The binder covered a surface of a macro domain-containing protein from Nocardia made up of an exposed β-sheet edge, the helices flanking it and a largely hydrophobic patch. In this 86-residue minibinder, a strand paired with the sheet edge and two helices lay across the adjoining surface. All structures and effects on binding were computed rather than measured.

Target sequence: MAYRAEETGQRGVLQSCYRRCLEVADELGALSLAVPAIATGTYGFPSDQAAGIAIATIRSTPTSVRRIRIVAFDEPTHTALANALNKAESSETRLG

Starting binder sequence: EEEEDEKLKVVVINLEDLSPEDFSPKDLEVSALVALYLAKMMGKPFKEFAREAAKFAKKLFEEAEDELGESFKAIIKLFEEYLEED

Co-folded model of the target and the binder:
Amino acid sequence: MAYRAEETGQRGVLQSCYRRCLEVADELGALSLAVPAIATGTYGFPSDQAAGIAIATIRSTPTSVRRIRIVAFDEPTHTALANALNKAESSETRLG
Amino acid sequence: EEEEDEKLKVVVINLEDLSPEDFSPKDLEVSALVALYLAKMMGKPFKEFAREAAKFAKKLFEEAEDELGESFKAIIKLFEEYLEED
Repeated sequence: MAYRAEETGQRGVLQSCYRRCLEVADELGALSLAVPAIATGTYGFPSDQAAGIAIATIRSTPTSVRRIRIVAFDEPTHTALANALNKAESSETRLG
Repeated sequence: EEEEDEKLKVVVINLEDLSPEDFSPKDLEVSALVALYLAKMMGKPFKEFAREAAKFAKKLFEEAEDELGESFKAIIKLFEEYLEED
């Protein structure tokens, strides 16, 4: 339970931003999307948590987009996103 | 629930590795619009991110403009005004 409204608000904003990106992309008919990594780096929001939110939100939002490139502006952000993506894909994928 | 190659694929890249040539012009336009939308939504509490996202969107719009209409140019102008609010 998060009782810090500012931190809880930032998590909700991140989730809404990624969800809305996919909704807009669907309405406009995009099949590939490049999205800048949100709220990473020095904003007081840990890069690992922001990356986890990004990956979880994108994976849980229905979309017609086939490919999303999350564009990292620095190496720590890239590493955090790649780690979050690897974890999500490992738990999601069932290779037969 | 069959496995398909058409499932959403998510990859992470560095900004310097972003190649607009790998996108269709339409997908570049939409990506740039989405980036501007993010910068607007995030701007007030995340000013530095909003600036970077807007710069990112401008680069994508410039690569896509051979198919863009005047409306995308107008959106870029509106967002440049937002960035100068500083």

Each candidate was made from, and compared with, the best design so far, termed the reference. Residues belong to the binder unless assigned to the target.

## Candidate 1

With V12F+V30D in the sequence, predicted affinity was lower. F12 traded target H78 for target I55, I70, A82 and L85, while D30 lost valine's packing against target A25 and L28. Placing a carboxylate beside nonpolar residues may have outweighed any gain from the ring.

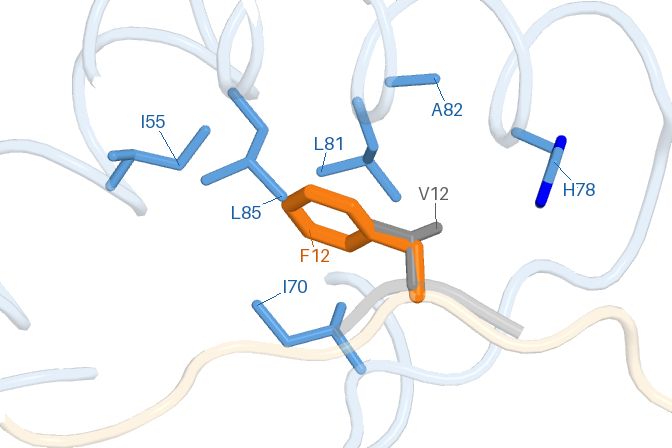
V12F near target I70, H78, L81 and L85, with the old side chain gray, the new one orange and target residues blue. Throughout, dashed lines are the polar contacts of just the one model drawn; some don't hold up in repeat predictions, and the text doesn't count them.

## Candidate 2

Edited by N14T+A35K, the binder was expected to bind far less strongly. N14 had rested on target H78 and A35 on target P36, but the variant could not be placed reliably. Lysine plausibly did not fit the space occupied by alanine.

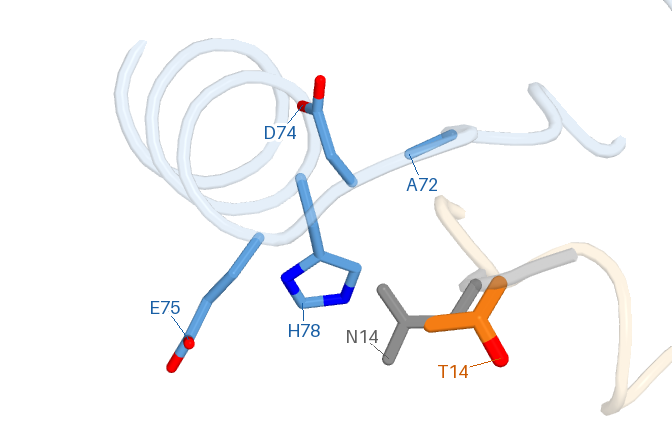
N14T beside target A72, D74, E75 and H78.

## Candidate 3

A35K+F49I looked, in the prediction, like a much worse binder than the reference. F49 had covered target P36, A37 and I38, and again no dependable binding mode emerged. Suspicion fell on the shared A35K, although it was never tested alone.

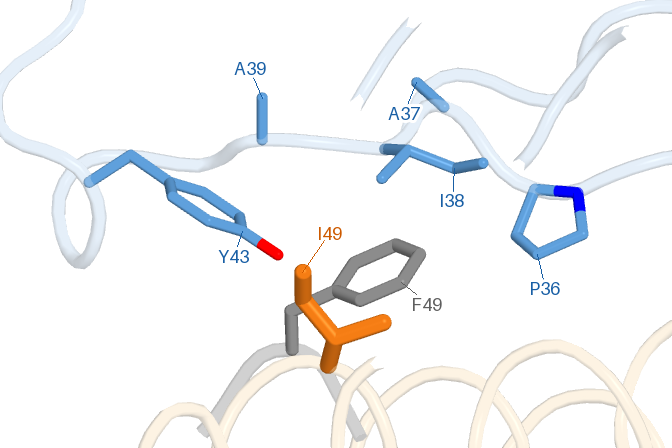
F49I with target P36, A37, I38 and Y43.

## Candidate 4

The computed binding outlook for S31V+A53Y was negative. S31 had hydrogen-bonded to the backbone of target A34, where valine could only pack. Y53, like the alanine it replaced, scarcely reached the target, making the lost hydrogen bond the likelier cause.

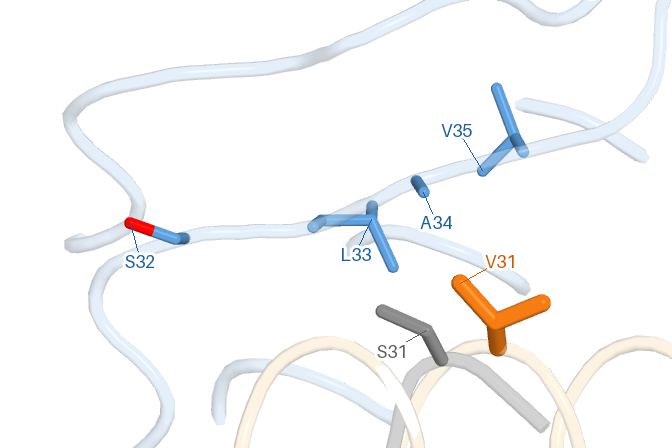
S31V against target S32, L33, A34 and V35.

## Candidate 5

As modelled, V10E+L38P seemed to bind less strongly than the reference. E10 gave up target I70 and formed a salt bridge with target R59, but approached the like charge of target E89. P38 lost leucine's contact with target P36, and proline may also have distorted the first helix.

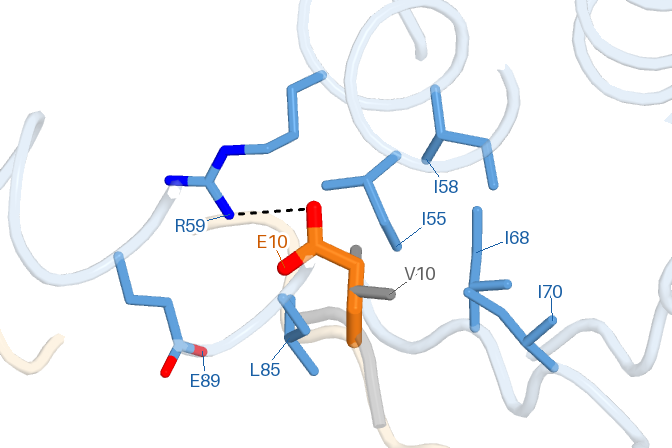
V10E among target R59, I70, L85 and E89.

## Candidate 6

K47T+E48L was flagged as probably indistinguishable from the reference in predicted binding. Neither original residue contacted the target consistently, and L48 only grazed target T42. The starting design remained the reference.

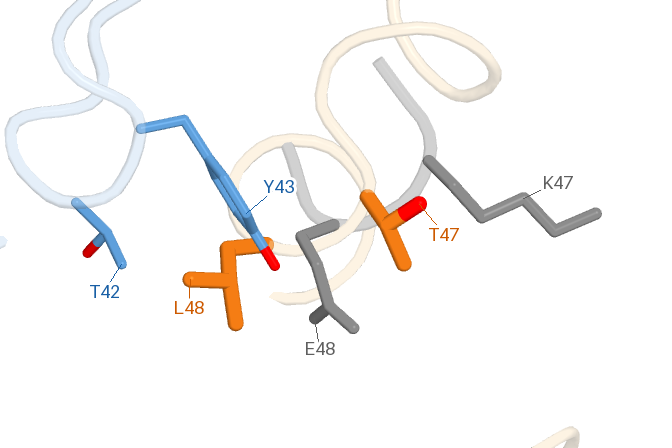
K47T and E48L with target T42 and Y43.

## Candidate 7

Once A35R+L38I was introduced, computed affinity was much lower. R35 still met target P36, whereas I38 lost leucine's packing on target C21 and P36. A bulky residue at 35 may have kept the helix from seating, and the β-branched isoleucine could have added to the cost.

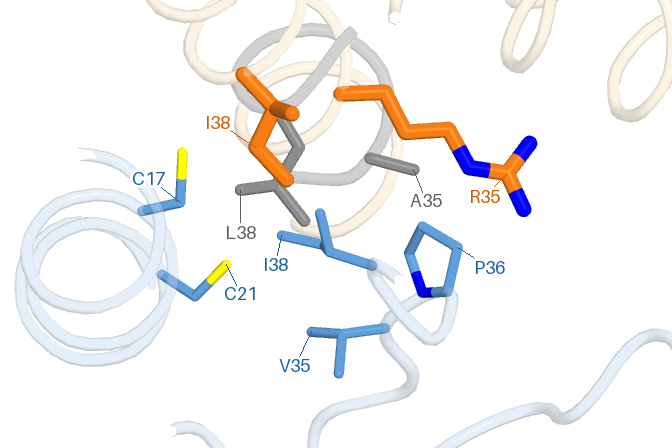
A35R and L38I near target C17, C21, P36 and I38.

## Candidate 8

With L8F+E29K, the binder was predicted to bind more strongly. F8 retained target I58 and I68 and exchanged target V65, R66 and R67 for R59 and T63. Position 29 had no lasting contact in either form, suggesting that the gain came from a better fit of the aromatic ring between target helix and strand. Both substitutions entered the new reference.

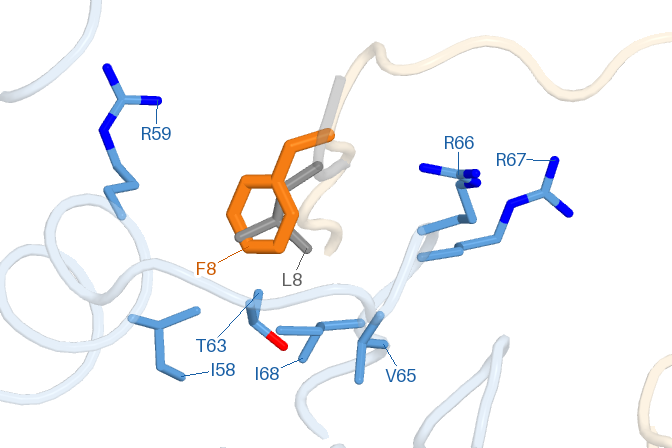
L8F among target I58, R59, T63 and I68.

## Candidate 9

N14Q+F23A looked like a worse binder than the reference in the calculation. Q14 preserved the contact with target H78. F23, however, had spanned target S32, L33, A34 and R69, and alanine merely brushed the first of these, so removal of the ring probably accounted for the decline.

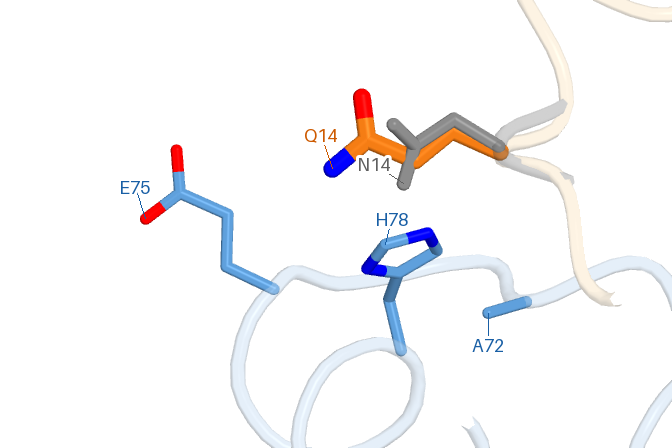
N14Q beside target A72, E75 and H78.

## Candidate 10

For K9W+P45M, the predicted binding outlook was strongly negative. K9 had formed backbone hydrogen bonds with target R66 and I68; in a shifted pose, W9 paired with target A72 instead. F8 left target I58, T63 and I68, and a new backbone hydrogen bond from M45 to target Y43 apparently did not offset the displaced strand.

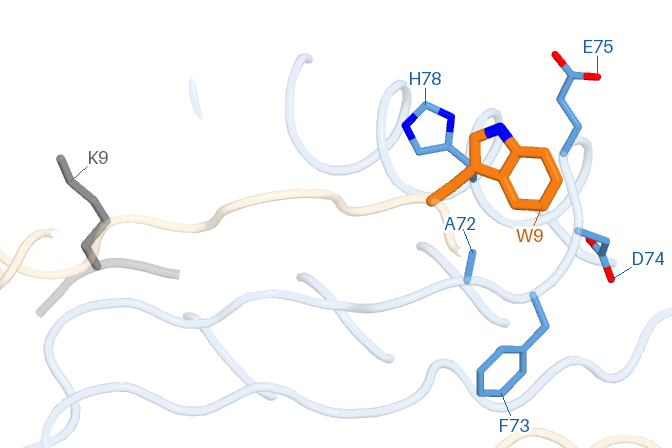
K9W near target A72, F73 and H78, with the old binder superimposed on the new pose.

## Candidate 11

F8D+F56N seemed, by computation, to bind far less strongly than the reference. D8 replaced the ring's hydrophobic packing with a salt bridge to target R59, and N56 no longer held target P36, V71 or F73. Both aromatic groups were removed together, so their contributions could not be separated.

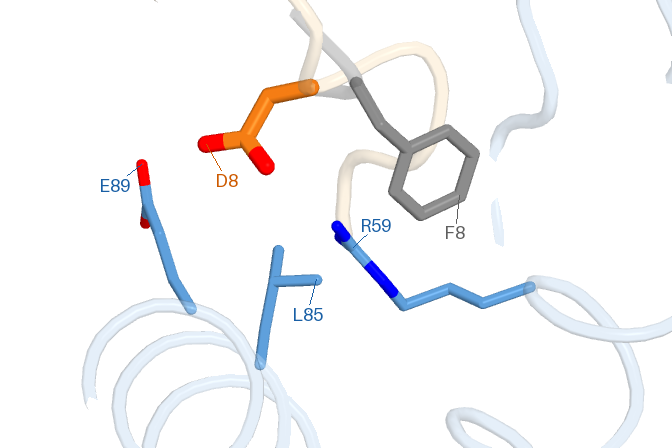
F8D near target R59, L85 and E89, with the old binder overlaid on the new pose.

## Candidate 12

The prediction flagged Y37W+F56R as probably much looser than the reference. W37 lay against target R20 as tyrosine had, but R56 lost target P36, V71 and F73. This again suggested that the patch needed a nonpolar partner at 56.

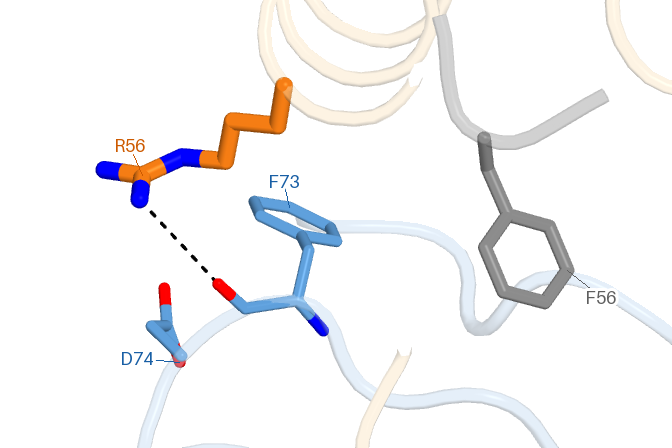
F56R near target F73 and D74, with the old binder aligned to the new pose.

## Candidate 13

With L15F+F56L in place, expected affinity was essentially unchanged, and the reference was retained. F15 kept leucine's packing on target V71 and F73 and its backbone pairing with target A72. L56 lost target F73 but still covered target P36 and V71, so a smaller hydrophobic residue appeared adequate in this combination.

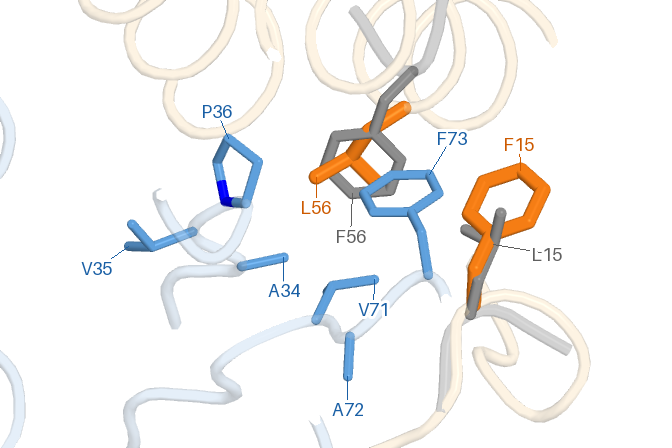
L15F and F56L around target P36, V71, A72 and F73.

## Candidate 14

Carrying F23Q+V34W, the binder was predicted to bind much less strongly. Q23 made only glancing contact with target A34 and R69, echoing the loss seen with alanine. W34 extended from target C21 to target R20 and V24, but its bulk may have crowded the helix interface despite the added contacts.

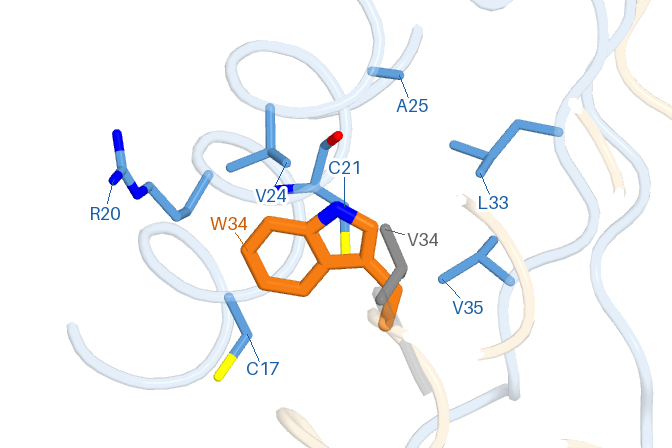
V34W against target R20, C21, V24 and L33.

## Candidate 15

The modelled E4Y+A35I variant looked like a far worse binder than the reference. Position 4 engaged the target in neither form. I35 stayed on target P36, while F23 lost target S32 and L33. Isoleucine is uncharged, which pointed to size as the common difficulty at 35.

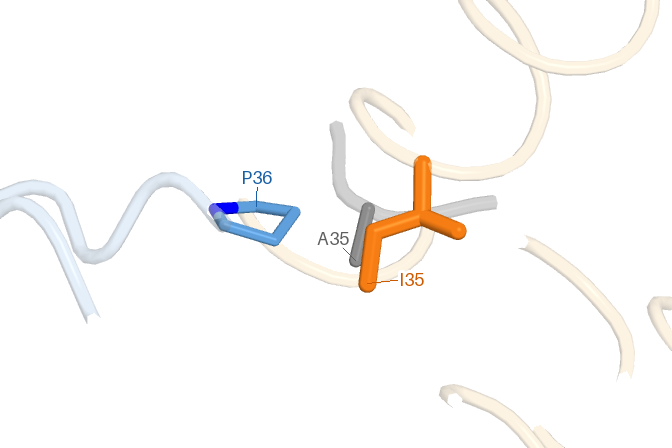
A35I against target P36.

## Candidate 16

The computed binding outlook for E4Y+Y37R was positive, and both substitutions were carried into the reference. Y4 made no persistent contact. R37 packed on target R20 as tyrosine had, now with like charges close together, while M41 gained target R20 and F8 exchanged target T63 for R66. These contacts did not clearly explain the improvement.

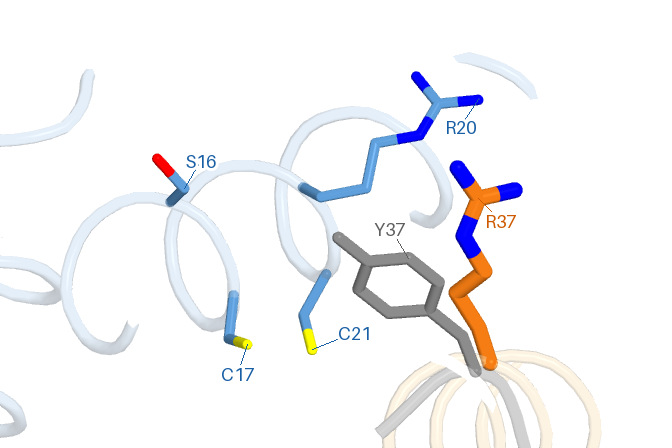
Y37R beside target S16, C17, R20 and C21.

## Candidate 17

In the prediction, K9R+E52N seemed to bind less strongly than the reference. R9 maintained the backbone pairing with target R66 and I68 but brought its charge near target R67. N52 remained on target F73. Repulsion at 9 or loss of the negative charge at 52 could have contributed.

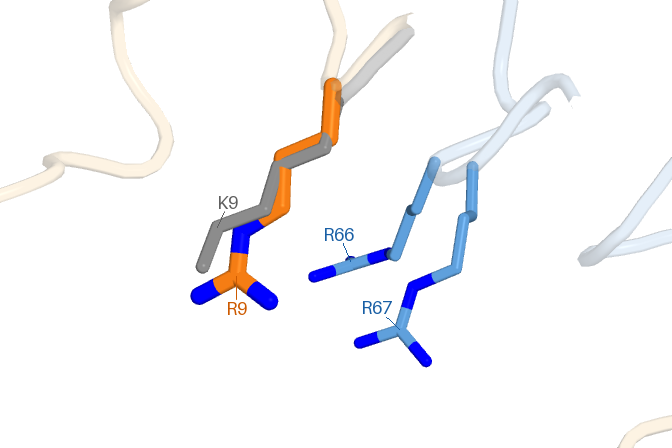
K9R alongside target R66 and R67.

## Candidate 18

V10I+E52N was flagged as probably far looser than the reference in modelled binding. I10 added target I58 and R59 to valine's contacts with target I70 and L85, and N52 again kept target F73. The larger decline than with K9R+E52N hinted that isoleucine overfilled the site, although the contacts showed no clear defect there.

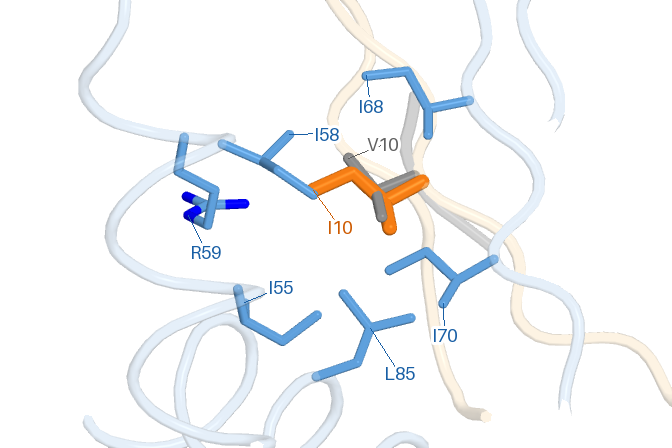
V10I among target I58, R59, I70 and L85.

## Candidate 19

Once L15F+M42F was in the sequence, predicted affinity was far lower. F15 again reproduced leucine's contacts, whereas F42 kept target C17 but left target I38 for V13. Because L15F had been tolerated alongside F56L, replacing the flexible methionine with a rigid ring was the more likely cause.

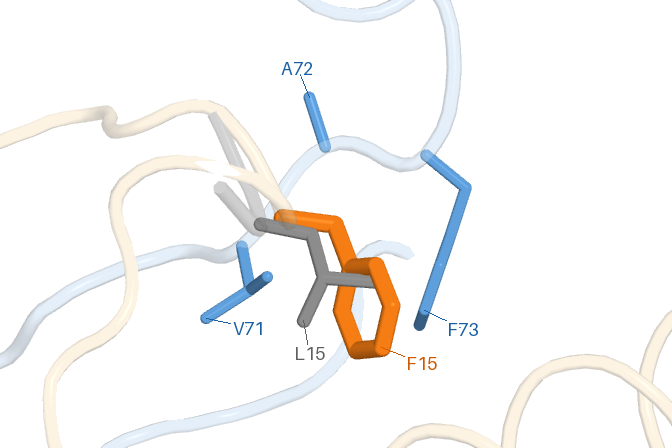
L15F with target V71, A72 and F73.

## Final design and interface preferences

The best design was candidate 16, which carried L8F+E29K and E4Y+Y37R. It was predicted to bind far better than the starting design, with a confidently modelled interface.

Final binder sequence: EEEYDEKFKVVVINLEDLSPEDFSPKDLKVSALVALRLAKMMGKPFKEFAREAAKFAKKLFEEAEDELGESFKAIIKLFEEYLEED

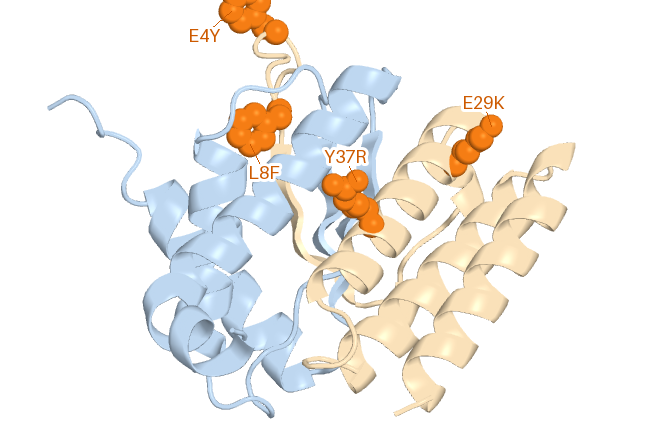
The final complex, with the target pale blue, the binder pale orange and side chains that differ from the start as orange spheres.

The predictions favored a strand paired through the backbones of K9, V11, I13 and L15 with target R66, I68, I70 and A72, supported by phenylalanine at 8 and a compact valine at 10. They also favored an aromatic ring at 23, a hydrogen-bonding serine at 31 and a nonpolar helical face of V30, V34, L38 and M42. Around target P36, the preferred arrangement was a small alanine at 35 with hydrophobic residues at 49 and 56, where position 56 accepted either phenylalanine or leucine. Arginine was accommodated at 37 despite the neighboring target R20.

Designs were predicted to fare worse when they enlarged positions 10, 34, 35 or 42, placed polar or charged residues at 8, 10, 23, 30 or 56, or replaced K9, S31, L38 or E52. Because every substitution was made as part of a pair, these preferences for individual positions remained inferences.